Side-chain swaps in a minibinder against the antiporter NhaA 2

This site asks a binder to deal with two kinds of chemistry at once. Exposed phenylalanines, leucines and prolines, which favor burial, lie among arginines and a lysine, whose charged tips need water or a polar partner. The target is Na(+)/H(+) antiporter NhaA 2 from an unclassified Anaeromyxobacter, and the sequence here may be just one domain of it.

Target sequence: MLYEYSDYECPFCARSHEANKPILASRPDVKVVRRHFPLDDTCNPKLTRPFHVGACDLARAAICAEAQGRFEQMDDALFRNQAQKAPVRELARRIGLDVPRFDACLSSPETEKRLADDIESAIQAGVRGTPSYVYGGKVYPGDLATLLGAKPAATSGG

The starting binder has 90 residues and meets the target with its first two helices: GEVSEELKKEIEELMDEAKKVIEREYERVEEEEEEGEEGREKARKLSILMFILLYLFEYYQKHKDNDEDAAKIIVILLKIMLKMVEEIMQ

Backbone model:
Amino acid sequence: MLYEYSDYECPFCARSHEANKPILASRPDVKVVRRHFPLDDTCNPKLTRPFHVGACDLARAAICAEAQGRFEQMDDALFRNQAQKAPVRELARRIGLDVPRFDACLSSPETEKRLADDIESAIQAGVRGTPSYVYGGKVYPGDLATLLGAKPAATSGG
Amino acid sequence: GEVSEELKKEIEELMDEAKKVIEREYERVEEEEEEGEEGREKARKLSILMFILLYLFEYYQKHKDNDEDAAKIIVILLKIMLKMVEEIMQ
């Protein structure tokens, strides 16, 4: 199981999102589990002052789109929205979400628990920044291509 | 010893500047992807500097109230980091 930790305001993550598409398309045997690690002090205890202001809310938007089966569409929209910073409700409308349900989800205890669990799992794994990949209990900062460069059975290197 | 408010302010301003500079220069490198291998090398170095900046942010948070020497070290390292960005972009 390979985990990818990301932050929707991280420009390195936005590049990885696009760069990883052909890599993963050529490796259908690889499953990536997406987890959130927003570099935002309002939800991430690794930060005690502002860094990527608003990133926690973007993570919540992705969680809530996932709850309606539209994670991939919101994921694309959020990374491509770094320059324009359209409100997440507008992105939700564009990808066809039930907006009242999305709004209620953004502040729900279930969303807060999922976000906190993702962040805690990153901290326990030793993730320090984004993007980071976790495989076989080891952290690989920033480089999915190198992690997957070996033959399928050997990519767990570490 | 206690870390002065002036030193805390200096550190926080340098951290904000480093984040801004690293991300801005990274975005410039991405817009100029046609530089090939040199652009990819610059992008890789800037990514590494961002991970180091985040480590310094964590280290500062641990020590900001009770270790003036650590705070002074952080100032020096942030200034070095900013110079390294300039050299990467040469």
């Amino acid at each position: 199981m390979l985990y990818e930790y990301s932050d929707y305001e991280c420009p390195f993550c936005a590049r990885s999102h696009e760069a990883n598409k052909p890599i993963l398309a050529s490796r259908p045997d690889v499953k990536v589990v997406r987890r959130h690690f927003p570099l935002d002090d309002t939800c991430n205890p690794k930060l005690t002052r502002p860094f990527h202001v608003g990133a926690c809310d973007l993570a919540r938007a992705a969680i809530c789109a996932e709850a309606q089966g539209r994670f991939e569409q919101m994921d694309d929209a959020l990374f491509r929205n770094q320059a324009q910073k359209a409100p997440v409700r507008e992105l939700a409308r564009r990808i066809g979400l039930d907006v009242p349900r999305f709004d209620a989800c953004l502040s729900s205890p279930e969303t807060e628990k999922r976000l906190a669990d993702d962040i805690e799992s990153a901290i326990q794994a030793g993730v320090r920044g984004t993007p980071s990949y976790v495989y076989g209990g080891k952290v690989y900062p920033g480089d999915l291509a190198t992690l997957l460069g070996a033959k399928p059975a050997a990519t767990s290197g570490g | 010893g206690e870390v002065s408010e002036e030193l805390k302010k200096e550190i926080e301003e340098l951290m904000d500047e480093a984040k801004k500079v690293i991300e801005r220069e990274y975005e410039r490198v991405e817009e100029e992807e046609e530089e090939g291998e040199e652009g990819r090398e610059k992008a890789r170095k800037l990514s590494i500097l961002m991970f180091i900046l985040l480590y310094l942010f964590e280290y500062y948070q641990k020590h900001k109230d009770n270790d003036e020497d650590a705070a002074k070290i952080i100032v020096i390292l942030l200034k070095i980091m900013l110079k390294m960005v300039e050299e990467i972009m040469q």

All structures and outcomes here come from a prediction model, with nothing measured at the bench. Every swap is in the binder, and each design is built on and compared with the baseline, the best design so far. Both chains have a Phe51, so watch which is meant.

Methionine in place of Glu30, on the first helix, is expected to help. The glutamate forms a salt bridge with target Arg15, while methionine simply rests against that arginine. An exposed salt bridge may be worth less here than nonpolar cover for the arginine's side chain. Met30 joins the baseline.

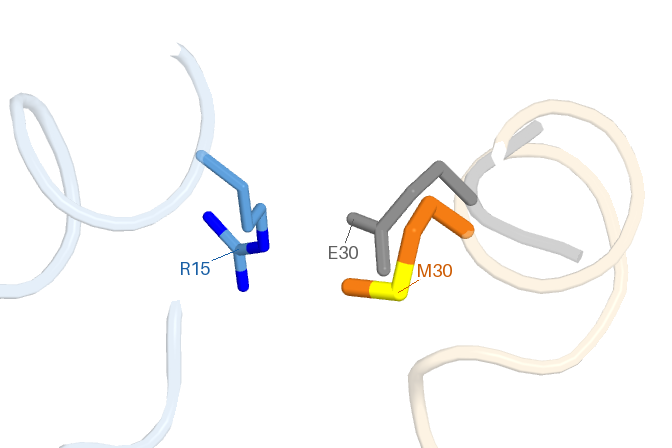
Methionine (orange) in place of Glu30 (gray), beside target Arg15 (blue). These views use one predicted model apiece and draw its polar contacts as dashes; the text counts only contacts that most of the models share.

With methionine in place of Phe51, on the second helix, the design is less likely to bind, by the model. The binder's ring lies across target Gly129, Thr130 and Pro141, whereas methionine keeps only the proline. A flat ring probably covers this stretch better than a flexible chain, and phenylalanine stays.

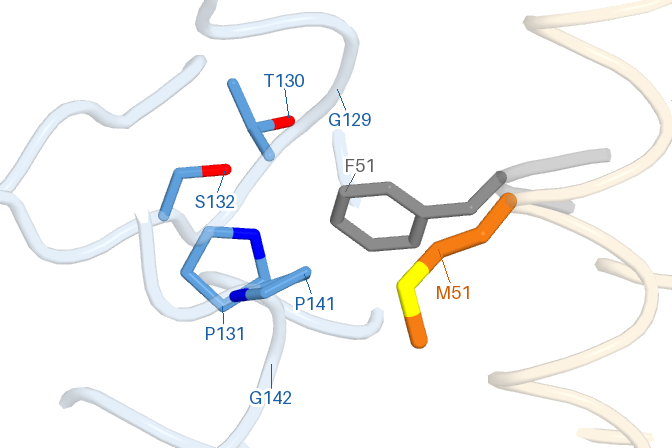
Methionine in place of binder Phe51, near target Gly129, Thr130 and Pro141.

On the second helix, histidine in place of Arg44, methionine in place of Phe51, phenylalanine in place of Leu54 and serine in place of Gln61 are together expected to hurt badly. Met51 again loses target Gly129 and Thr130, and Ser61 lacks glutamine's hydrogen bond to target Thr48. Phe54 reaches more of the target, adding Leu47, Arg128 and Gly129, without rescuing the design. Position 44 has no lasting contact either way. Only Met51 has been tested alone, and the whole set is dropped.

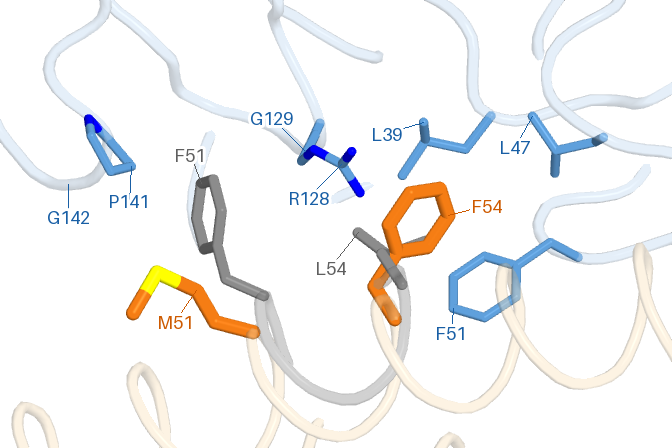
Phenylalanine in place of Leu54 and methionine in place of Phe51, near target Leu39, Arg128 and Pro141.

Leucine in place of Glu12, methionine in place of Lys19, glycine in place of loop residue Glu34 and arginine in place of Phe57 make binding far less likely, by the model. The binder cannot be placed reliably, so only the old contacts offer clues. Glu12 pairs with target Arg49, Lys19 hydrogen-bonds to the backbone of target Phe51, and Phe57 leans on both target residues. Removing an acid and adding a positive charge near that arginine could cause repulsion. The baseline stands.

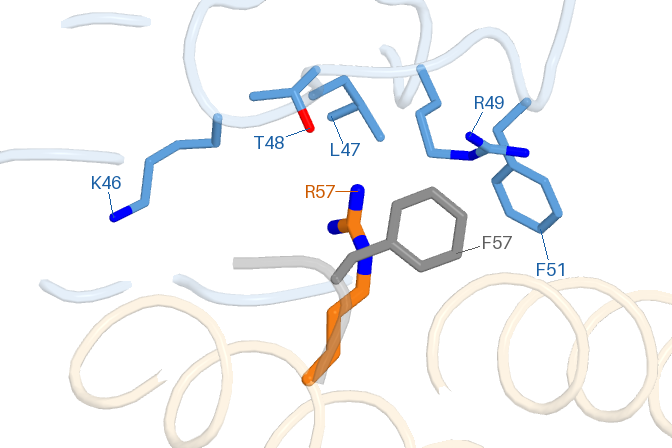
Arginine in place of Phe57, near target Leu47, Arg49 and Phe51.

Valine in place of Glu27, on the first helix, leaves predicted binding about the same. Either side chain touches target Pro11, suggesting that this contact does not need the charge. Elsewhere, binder Tyr55 loses touch with target Arg128. The swap is not kept.

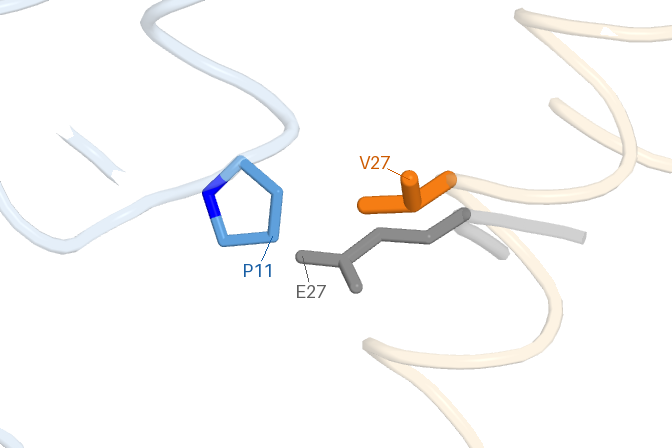
Valine in place of Glu27, beside target Pro11.

A design with leucine in place of Glu23, tyrosine in place of Phe51, leucine in place of Phe57 and aspartate in place of Glu58 is far less likely to bind, by the model. No dependable arrangement of the complex emerges. In the baseline, Glu23 hydrogen-bonds to target His52, and Glu58 pairs with target Lys46 and Arg128. Leucine cannot make that hydrogen bond and aspartate has a shorter reach, but two interface rings change too, so the cause is uncertain. None is carried forward.

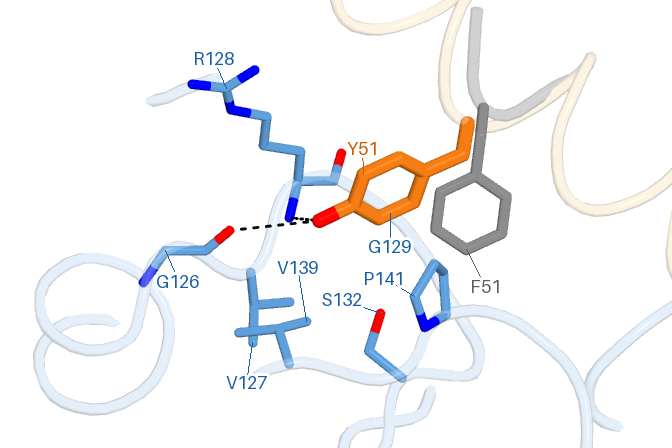
Tyrosine in place of binder Phe51, near target Arg128, Gly129 and Pro141.

Phenylalanine in place of Ser47, on the second helix, makes the design more likely to bind, by the model. Serine reaches only target Phe12, while the ring also meets target Pro131, Pro141 and Gly142. It appears to fill a largely nonpolar space that serine leaves open. Phe47 enters the baseline.

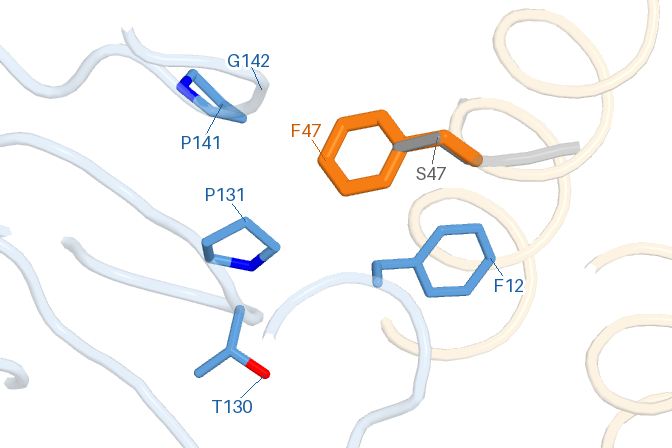
Phenylalanine in place of Ser47, among target Phe12, Pro131, Pro141 and Gly142.

Next door, asparagine in place of Leu46 is expected to hurt. Both residues only graze target Phe12, so the contacts do not explain the result. Asparagine's poorer fit to a helix is one possibility. Leucine stays.

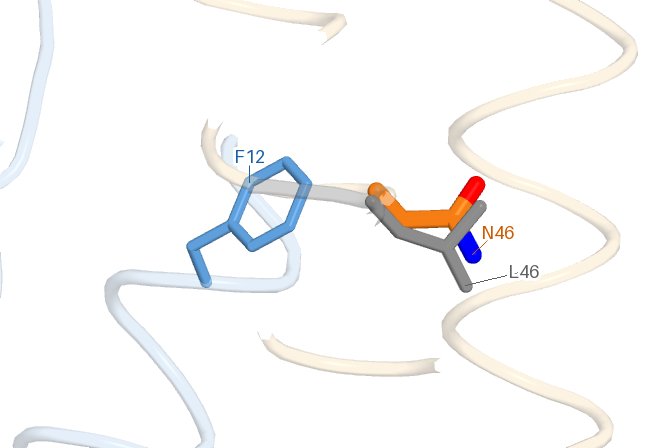
Asparagine in place of Leu46, near target Phe12.

Phenylalanine in place of each of Met15, Tyr26 and Met50, with glycine in place of Gln61, is expected to help. On the second helix, Phe50 keeps methionine's contacts with target Phe12 and Phe51 and adds target Cys10 and Leu39, while Gly61 gives up the hydrogen bond to target Thr48. On the first, Phe26 covers target Pro11, Phe12 and Arg15 as tyrosine does, and Phe15 just brushes target Arg49. Binder Ile22 and Leu53 also settle against target Phe12 and Phe51, respectively. Fuller nonpolar packing is a plausible reason, though no single swap can take the credit. All four join the baseline.

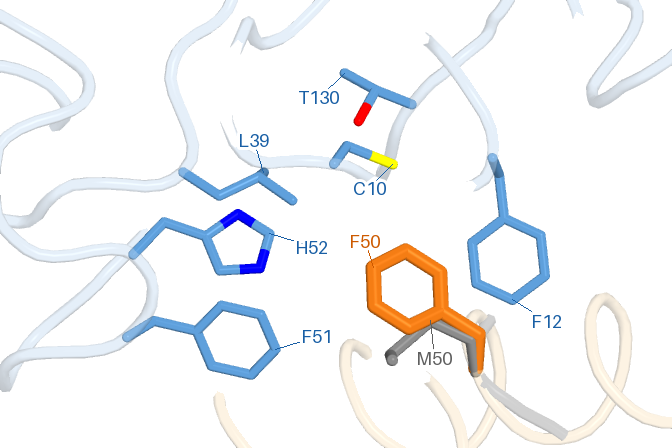
Phenylalanine in place of Met50, among target Cys10, Phe12, Leu39 and Phe51.

Methionine in place of Phe26, proline in place of Leu46, serine in place of Leu54 and glutamine in place of Tyr55 are expected to hurt greatly. Ser54 loses leucine's hold on target Leu39 and Phe51, and binder Phe51 slips off target Thr130. Pro46 touches target Phe12 but may distort the second helix. Met26 keeps the ring's partners, and new contacts, including a hydrogen bond from Gln55 to target Arg128, apparently cannot compensate. The set is discarded.

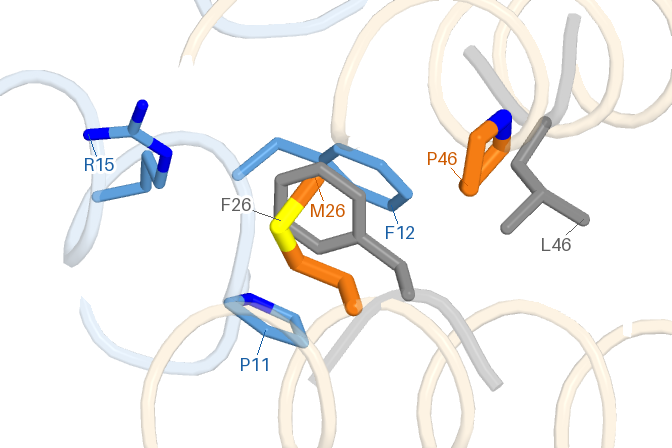
Methionine in place of Phe26 and proline in place of Leu46, near target Pro11, Phe12 and Arg15.

With threonine in place of Ile48, on the second helix, the prediction hardly moves. Neither residue makes a consistent contact with the target, which may explain the tolerance. The baseline keeps isoleucine.

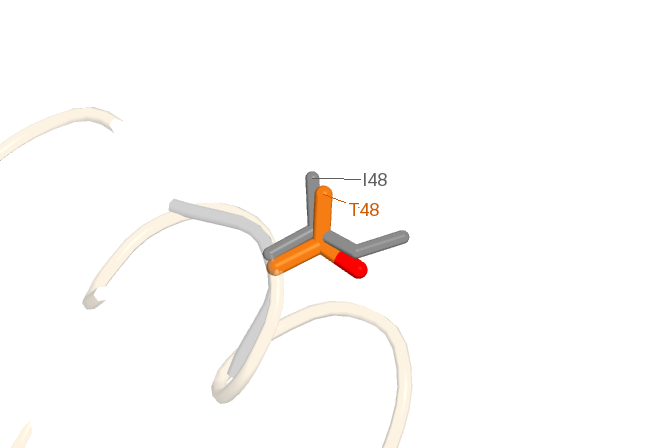
Threonine in place of Ile48, with no target residue close enough to draw.

Alanine in place of Glu23, isoleucine in place of Glu27, leucine in place of Phe51 and phenylalanine in place of Tyr55 leave the design much less likely to bind, by the model. The binder sits differently. Its positions 23 and 27 leave target Pro11 for the area around target Thr146, while Leu51 moves to target Arg128 and Phe55 to target Phe51. Losing both the hydrogen bond to target His52 and the ring at binder position 51 may unseat the original arrangement. The baseline is unchanged.

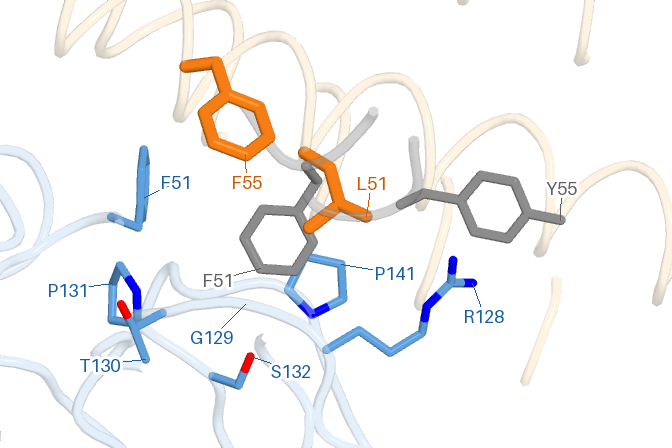
Leucine in place of binder Phe51 and phenylalanine in place of Tyr55, near target Phe51, Arg128 and Pro141.

Along the second helix, valine in place of Phe47, methionine in place of Phe50, leucine in place of Phe57 and histidine in place of Gly61 are expected to hurt. Val47 keeps only target Phe12, Met50 loses target Cys10 and Leu39, and Leu57 keeps only target Arg49. His61 rests on target Thr48, but binder Ile22, Leu53 and Leu54 all shed nonpolar contacts. The thinner packing is the likely cost, and the rings stay.

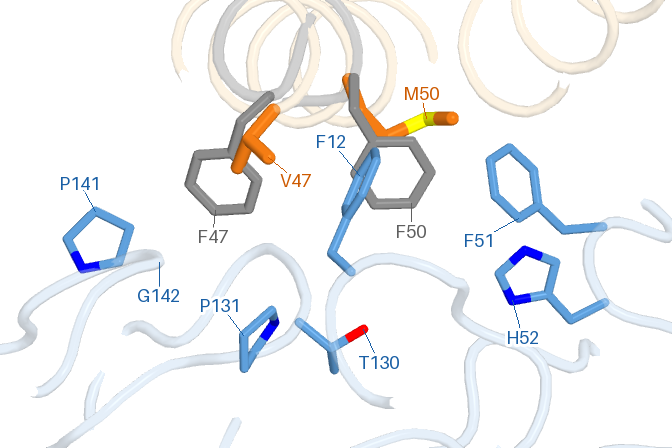
Methionine in place of Phe50 and valine in place of Phe47, near target Phe12, Phe51 and Pro141.

Glycine in place of Ala43, on the second helix, is predicted to make little difference. Both merely skim target Phe12, so the methyl group seems to add little. Alanine is retained.

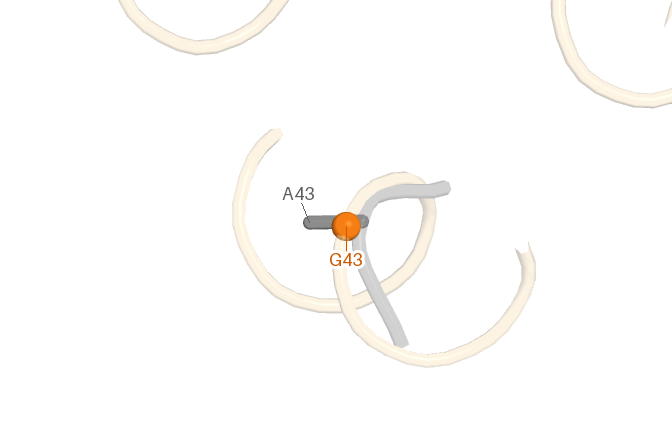
Glycine in place of Ala43, with no target residue drawn.

Tryptophan in place of Tyr60, farther along that helix, leaves the design about as likely to bind, by the model. Tyrosine has no regular partner on the target, and the larger ring only just reaches target Arg49, probably too lightly to matter. The swap is not adopted.

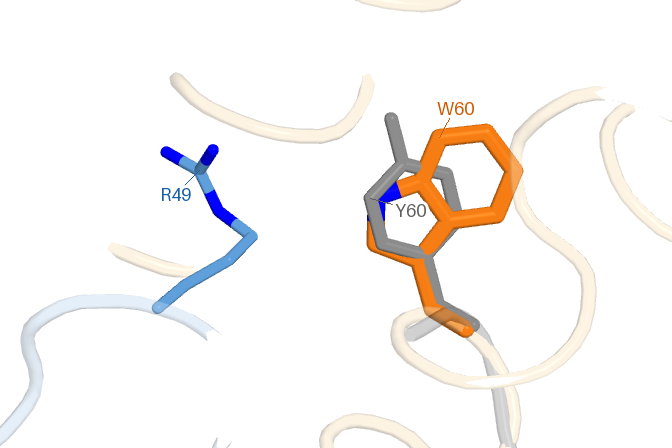
Tryptophan in place of Tyr60, near target Arg49.

Arginine in place of Lys19, on the first helix, is expected to be roughly neutral. Both long, basic side chains lie against target Phe51 and hydrogen-bond to its backbone. Target Arg49 trades its salt bridge from binder Asp16 to Glu12 and picks up binder Tyr60, apparently an even exchange. Lysine remains.

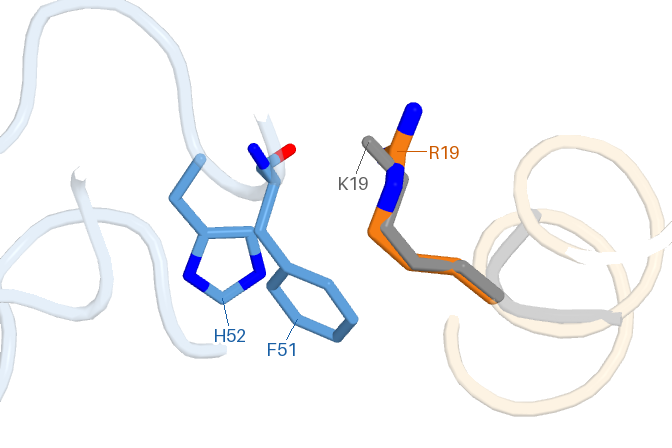
Arginine in place of Lys19, beside target Phe51 and His52.

The best design overall carries Phe15, Phe26, Met30, Phe47, Phe50 and Gly61. By the model, it is far more likely to bind than the start, and its interface is predicted with confidence.

Its sequence: GEVSEELKKEIEELFDEAKKVIEREFERVMEEEEEGEEGREKARKLFILFFILLYLFEYYGKHKDNDEDAAKIIVILLKIMLKMVEEIMQ

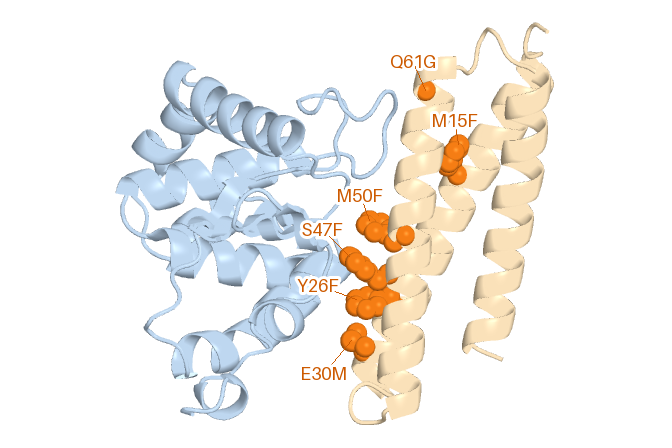
The final complex, with the target pale blue, the binder pale orange and the side chains that differ from the start as orange spheres.

For this target, the predictions favor a broad aromatic face. The clearest evidence is for phenylalanine at binder position 47, against target Phe12, Pro131 and Pro141, and at position 51, across target Gly129, Thr130 and Pro141. Binder Phe26, Phe50, Leu54 and Phe57 extend the cover over target Pro11, Phe12, Leu39 and Phe51, though their support comes only from grouped swaps. Beside target Arg15, methionine is favored over glutamate at position 30.

Around that face, the favored design keeps polar partners: Asp16 for target Arg49, lysine or equally arginine at 19 for the backbone of target Phe51, Glu23 for target His52, and Glu58 for target Lys46 and Arg128. The single swaps at binder positions 27, 43, 48 and 60 make little difference. The predictions argue against trading the central rings for smaller side chains, putting poor helix formers at position 46, or stripping polar partners while also changing the rings.